# Minibinder variants against a Mycolicibacterium DUF600 family protein

The target is a DUF600 family protein from Mycolicibacterium.

Target sequence: MSAEEDAFVEALRDANPGDDWTVINLDICGNIATLGITPSWDSSAPGPKGSARGSMAMFAIREATADPQRGAWLTAQVTIPKTGAATFTYDWMTQPTWEAIGGLDNALYLDDLKAFPRTPDNIPDWYPRP

Starting binder: EEYAEYEFRLENGDTITVVIEDKDYPLSDDYTLYIDENGVPRIDYKSSRLYYPILFRKDGTSVARRYEPQ

This is the structural model for those sequences.
Amino acid sequence: MSAEEDAFVEALRDANPGDDWTVINLDICGNIATLGITPSWDSSAPGPKGSARGSMAMFAIREATADPQRGAWLTAQVTIPKTGAATFTYDWMTQPTWEAIGGLDNALYLDDLKAFPRTPDNIPDWYPRP
Amino acid sequence: EEYAEYEFRLENGDTITVVIEDKDYPLSDDYTLYIDENGVPRIDYKSSRLYYPILFRKDGTSVARRYEPQ
Repeated sequence: MSAEEDAFVEALRDANPGDDWTVINLDICGNIATLGITPSWDSSAPGPKGSARGSMAMFAIREATADPQRGAWLTAQVTIPKTGAATFTYDWMTQPTWEAIGGLDNALYLDDLKAFPRTPDNIPDWYPRP
Repeated sequence: EEYAEYEFRLENGDTITVVIEDKDYPLSDDYTLYIDENGVPRIDYKSSRLYYPILFRKDGTSVARRYEPQ
């Protein structure tokens, strides 16, 4: 795990110090300006607490994992056990489905491509065009 | 820490936290904070600092909208 991934895990564990859970699962989607996080966990409570530090760390992860051929990833899946190693899985190609926020602005996806360029083979067919 | 947080509690129990990347930067009274039609937190505020509202829902979901400095 990278330092940025470590910071995210620490932020989520610090926000949830209780003993009523053993694992947090996060579905994440984002672009240059927007980050959506949908958690689940094994606690009886509705959901784990998020944190501003966690959101800032996730924006930093996205920047740190971008590359000149693929750009920045669009979705992530994160598993955080209360103790032990976390797992991060990134997807550069699958269209995000953000039902809870009614979809993302196409202009923000175009801005994301300007900030994190992709080679043509790495631009999915669904990706907004100018 | 290099940022400031300003918390706004909504009547339904959700919160919006506005982050400003300058720990000593006050949030002036000259802003408008709202949730748009897509459920994304927005702020009408011009700043030389990087800032963004983050909506934290009671069910644990969150949405952040980051604004570039002018």

All structures and binding changes described here come from a model's predictions, and none has been measured.

## The strand edge beside target A33 to P39

The first mutant is E1D+G60T+S62M. Binder E1 has no lasting contact, G60 grazes target I37, P39, G47 and P48, and S62 forms a backbone hydrogen bond with target I37. The modelled interaction gets much weaker. M62 keeps that bond and presses against target I37, P39 and G50, but the binder shifts and its E5 and I54 leave target A52. Extra bulk at the strand edge may be levering it out of place.

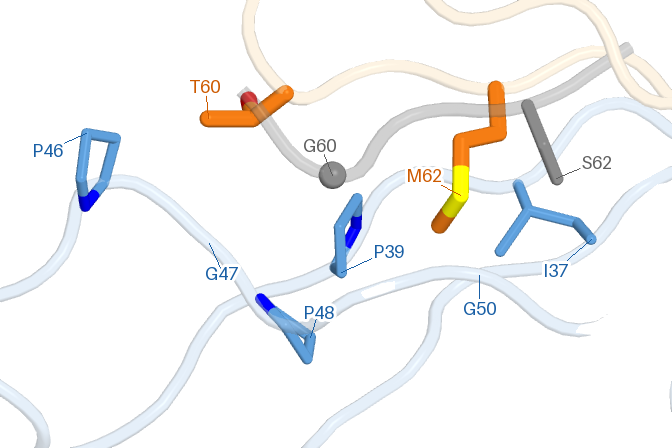
Binder S62M and G60T with target I37, P39, G47 and G50, showing old side chains in gray, new ones in orange and target residues in blue. Only one of the repeated predictions is pictured each time, with dashes for its possible hydrogen bonds; the text counts only contacts that most of the models share.

E5Q+I54K+S62L replaces binder E5 and I54, both resting on target A52, and again the strand-pairing S62. The calculation strongly disfavors it and finds no reliable binding position. Lysine would put a charge on a nonpolar patch, and leucine could crowd the strand edge.

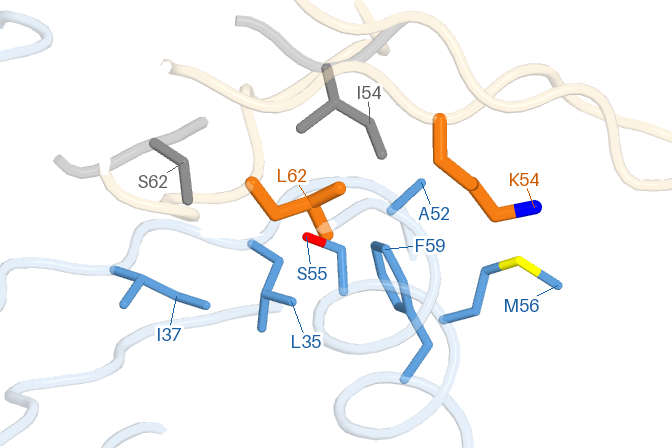
Binder S62L and I54K, overlaid on the earlier pose, with target L35, I37, A52 and M56.

In V40L+D59I+R66F, binder V40 starts out brushing target I101, and D59 skims target P39, P46 and G47. Binder R66 does more: it bonds backbone to backbone with target A33, lies against A33 and F59, and forms a salt bridge with E63. The predicted interaction weakens sharply, and the placement becomes uncertain. Phenylalanine cannot make that bridge, though the other substitutions may also contribute.

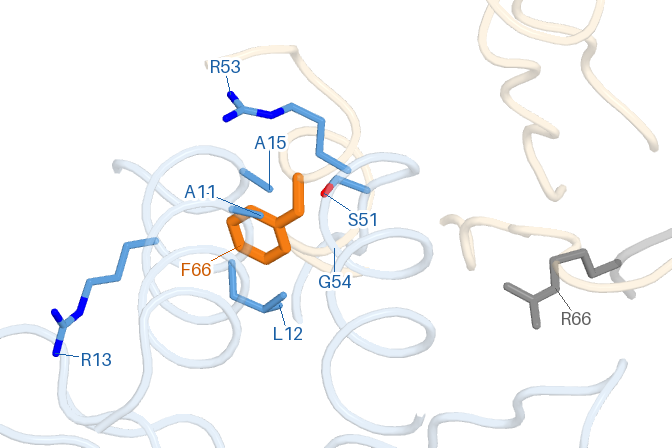
Binder R66F, overlaid on the earlier pose, with target L12, R13, S51 and R53.

Next comes Y3D+E5M+R65E. Binder Y3 leans on target R53 and M56, E5 on target A52, and R65 on target A33. This mutant is heavily disfavored by the calculation. No dependable complex emerges, so the cause is unclear, but aspartate would be a poor replacement for an aromatic ring covering a methionine.

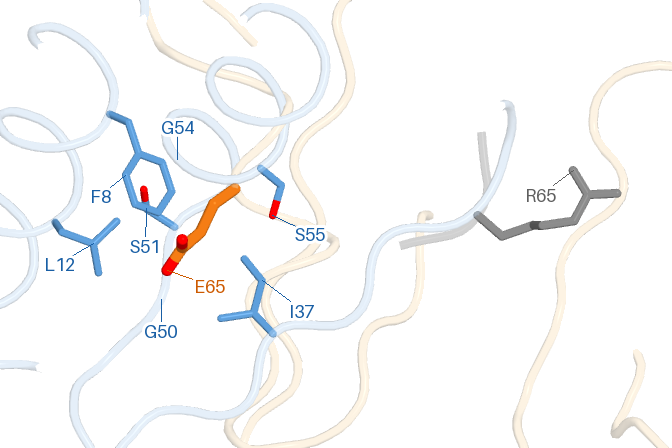
Binder R65E, overlaid on the earlier pose, with target I37, G50, S51 and S55.

## The target's G50–S51 patch and the adjoining strand

D30N+I43L+F56V combines two binder positions that lack steady contacts with F56, whose ring covers target G50 and S51. The modelled interaction gets weaker. V56 reaches G50 but no longer S51, while binder T17 takes over from E5 at target A52 and binder T61 leaves target P39. Valine is probably too short for this patch, where a glycine leaves the target's backbone exposed.

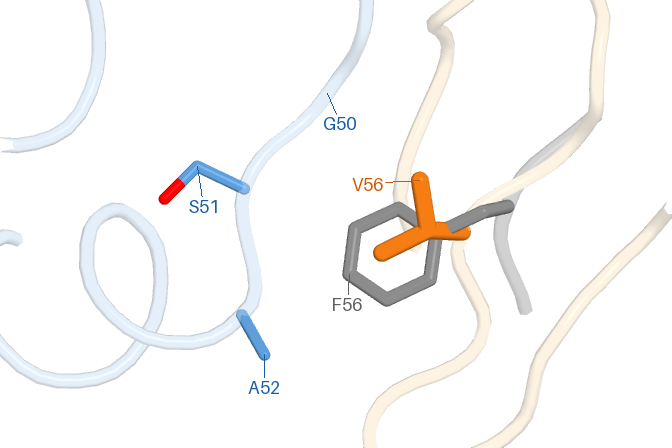
Binder F56V with target G50, S51 and A52.

The mutant E21D+T61K+R66Y alters binder E21, at the fringe of target M56; T61, against target T38 and P39; and R66, beside target A33, F59 and E63. Predicted binding falls steeply, with no trustworthy pose. Threonine's branched side chain suits a strand, and a long, charged lysine may fit less well, but its effect cannot be separated from the others.

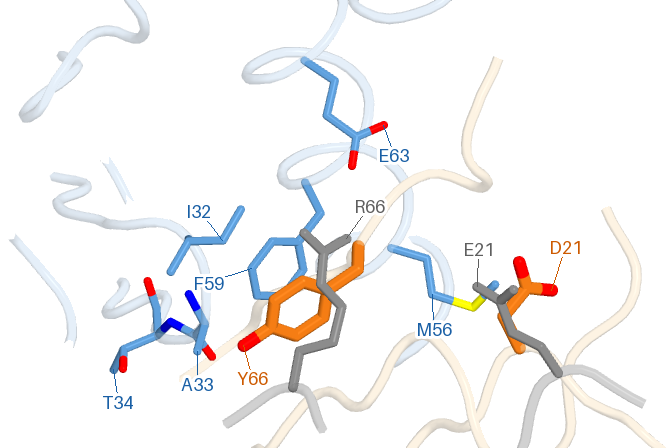
Binder R66Y and E21D, overlaid on the earlier pose, with target A33, M56, F59 and E63.

F56I+K58N+D59N changes the binder's ring over target G50 and S51, along with loop residues K58 and D59, which lightly touch the target around P46. The calculation disfavors it by a wide margin and cannot place the binder with confidence. Isoleucine, like valine, branches close to the backbone and may be the wrong shape here. The loop also loses two charges.

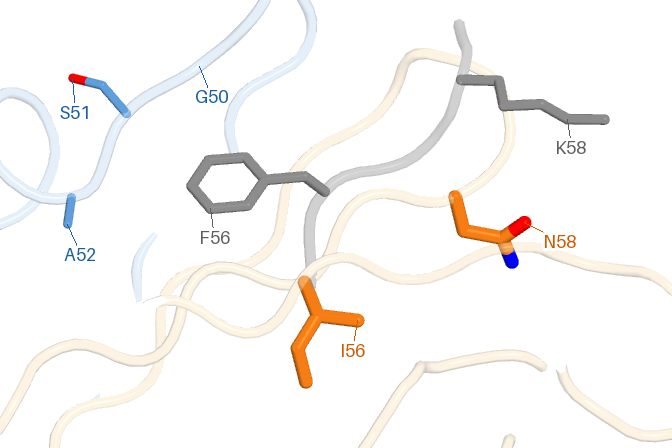
Binder F56I and K58N with target G50, S51 and A52.

A64Y+R65I+R66H rewrites consecutive residues of the binder's pairing strand. A64 bonds to the backbone of target L35 and sits against target F59, while R65 and R66 both meet target A33. The modelled interaction becomes far weaker, and the binding mode is unresolved. A tyrosine probably cannot fit where alanine's methyl group already meets the target helix.

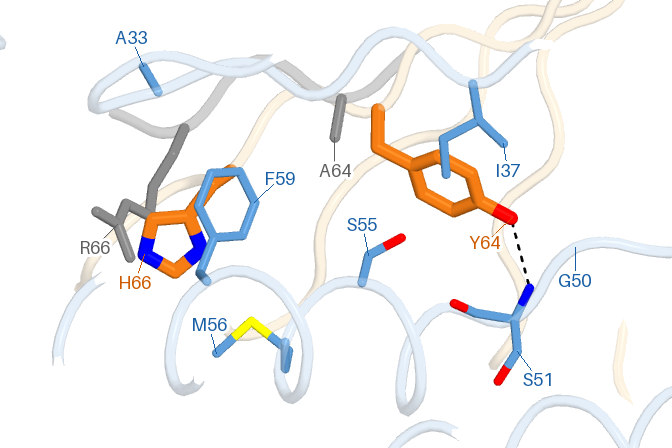
Binder A64Y and R66H with target A33, I37, M56 and F59.

With F56D+R65L+R66E, the binder exchanges its ring at target G50 and S51 and both arginines at target A33. The result is strongly disfavored by the calculation. L65 still touches A33, and E66 keeps the backbone bond and the contact with target F59, but D56 only grazes G50 and the salt bridge to target E63 is gone. Lost nonpolar cover and a negative charge near E63 are both plausible costs.

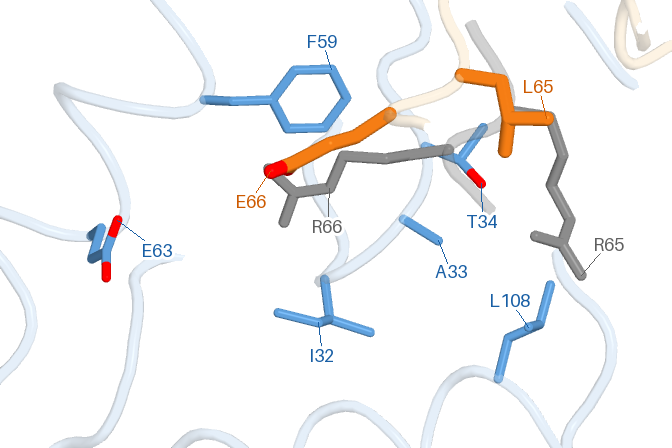
Binder R66E and R65L with target A33, T34, F59 and E63.

T61I+S62R+R66M spans the pairing strand, from binder T61 at target T38 and P39, through S62 at target I37, to R66 at target A33, F59 and E63. Again the predicted interaction is much weaker, without a settled pose. Arginine follows methionine and leucine as a large replacement for S62, which suggests that this position has little room.

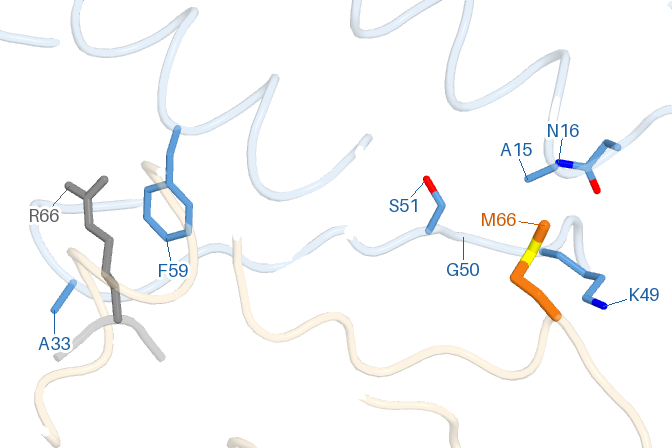
Binder R66M, overlaid on the earlier pose, with target A33, G50, S51 and F59.

A4S+F56L+R65Q involves binder A4, which has no steady contact, F56 over target G50 and S51, and R65 against target A33. The modelled interaction gets stronger, and this becomes the best design so far, with all three substitutions carried forward. L56 covers both G50 and S51. Q65 stays against A33 and adds hydrogen bonds to its backbone and to target T34. Elsewhere, binder N38 gains a backbone bond with target G102, and binder T17 replaces E5 at target A52.

Leucine branches farther out than valine or isoleucine, which may preserve the ring's reach, and glutamine's amide suits the polar groups of a strand edge. Neither can be credited alone. The salt bridge from binder R66 to target E63 disappears, so it seems dispensable.

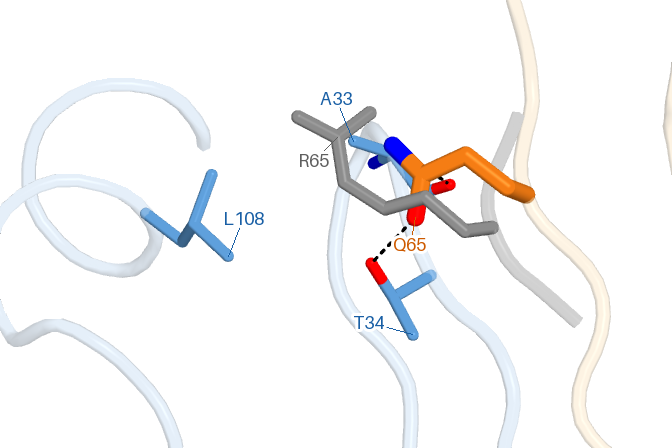
Binder R65Q with target A33, T34 and L108.

## The helix face from target A52 to F59 and its surroundings

Y3F+L56R+R66P is built on this new design, where binder Y3 touches target M56, L56 covers target G50 and S51, and R66 meets target A33 and F59. The calculation strongly disfavors it and yields no convincing complex. Proline lacks the backbone NH used in strand pairing, and arginine would bring a charge to a patch covered by a nonpolar side chain.

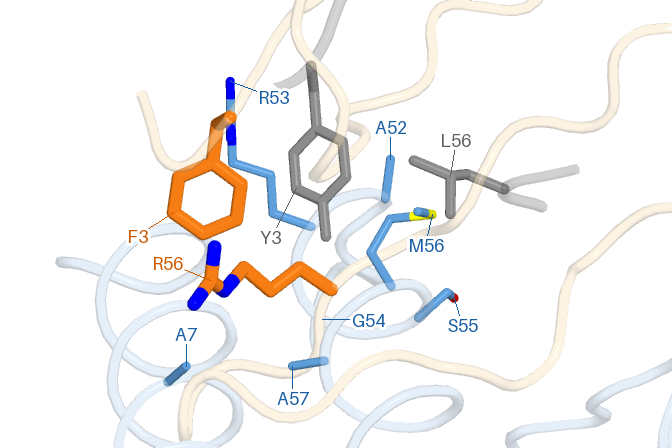
Binder L56R and Y3F, overlaid on the earlier pose, with target A52, R53, S55 and M56.

In Y3W+D59Q+T61H, the original binder residues are Y3 at target M56, D59 at the edge of target G47 and P48, and T61 at target T38. The modelled interaction weakens greatly, leaving the pose in doubt. Larger side chains may crowd these sites, or D59 may help shape the binder's own turn; the contacts do not settle it.

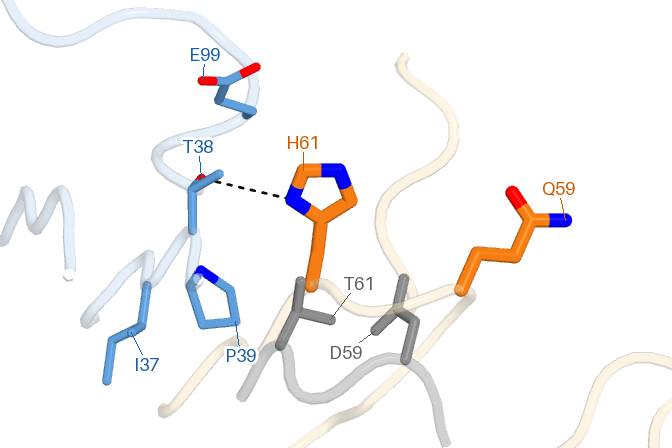
Binder T61H and D59Q with target I37, T38, P39 and E99.

Y52F+I54V+D59E substitutes binder Y52, lying on target M56 and F59; I54, lying on target A52, S55 and M56; and the peripheral D59. Predicted binding is far weaker, and no firm placement is found. Each change is conservative, so the size of the effect is hard to explain. Trimming both helix-facing side chains may loosen a close fit.

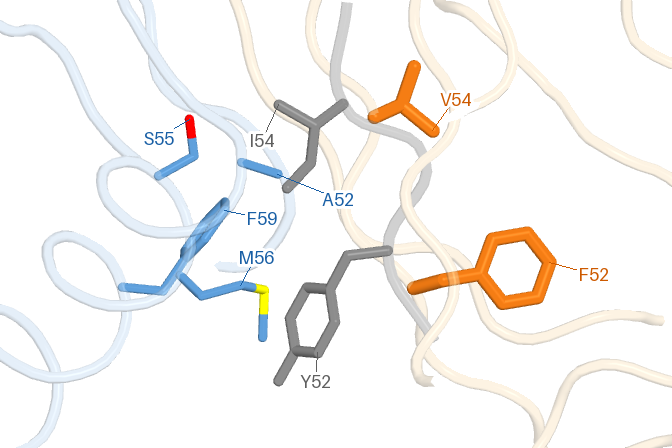
Binder I54V and Y52F with target A52, S55, M56 and F59.

N38Y+Y52W+A64V enlarges binder N38 at target G102 and G103, Y52 at target M56 and F59, and A64 at target L35 and F59. It is disfavored by a large margin in the calculation. Y38 keeps the loop contacts, and V64 adds side-chain contact with target L35 and S55. However, W52 loses target F59, binder I54 loses target S55, and binder T17 loses target A52. The added bulk probably holds the binder's sheet away from the helix.

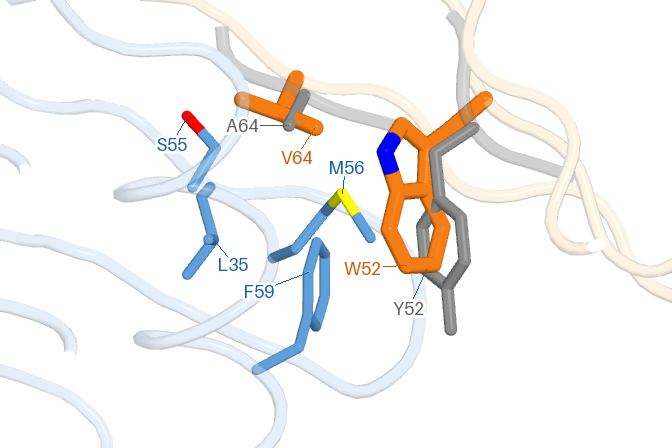
Binder A64V and Y52W with target L35, S55, M56 and F59.

T17V+I43L+L50P changes binder T17, which touches target A52, and two residues without steady target contacts. The modelled interaction gets stronger, and all three substitutions are kept. V17 remains against A52, L43 and P50 stay off the interface, and binder Q65 loses its bond to the backbone of target A33. Swapping a hydroxyl for a methyl should suit an alanine neighbor, and proline may stiffen the binder's loop, but the contacts show no clear gain. I43L also appeared in a disfavored mutant, so its own effect is unknown.

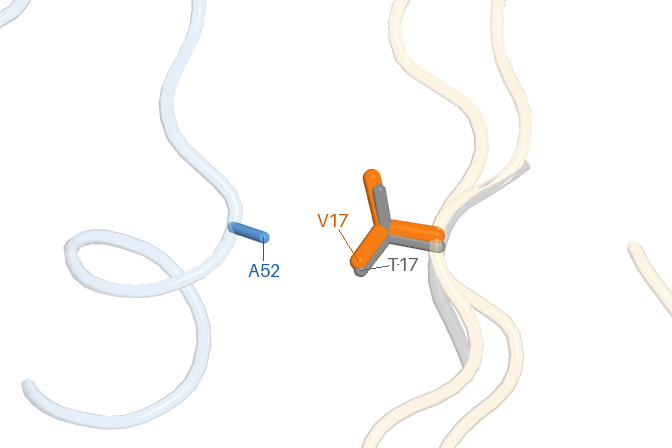
Binder T17V with target A52.

## What the predictions favor on this target

The best design overall carries A4S+T17V+I43L+L50P+F56L+R65Q. Its modelled interaction is stronger than the starting binder's, and its interface is predicted with confidence.

Final binder: EEYSEYEFRLENGDTIVVVIEDKDYPLSDDYTLYIDENGVPRLDYKSSRPYYPILLRKDGTSVAQRYEPQ

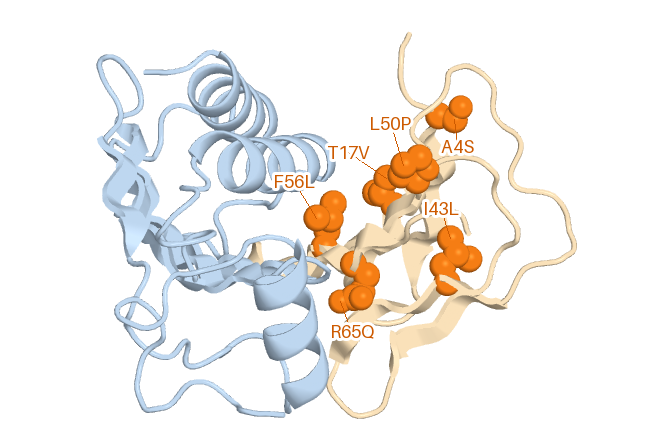
The final complex, with the target in pale blue, the binder in pale orange and side chains that differ from the start as orange spheres.

The predictions favor a strand paired with the target's exposed edge, with binder S62, A64 and R66 bonding to the backbones of target I37, L35 and A33. Positions 62 and 64 appear to need small side chains, and glutamine at 65 can hydrogen-bond to target T34.

On the target helix, they favor closely fitted, largely nonpolar side chains: binder V17 and I54 at target A52, Y3 and V19 at target M56, and Y52 across target M56 and F59. Binder E5 adds a salt bridge to target R53. Leucine or phenylalanine at binder position 56 covers target G50 and S51. Against the target's A100–G103 loop, binder V40 and V63 meet I101, while N38 and R57 bond to the backbone.

The calculation argues against bulk at binder 62 and 64, and against charged or beta-branched residues at 56. Every mutant that replaces binder Y3, E5, Y52, I54, D59, T61 or R66 is also strongly disfavored. Because substitutions always come in groups, these are reasons for caution at those positions, not proof that each residue is required.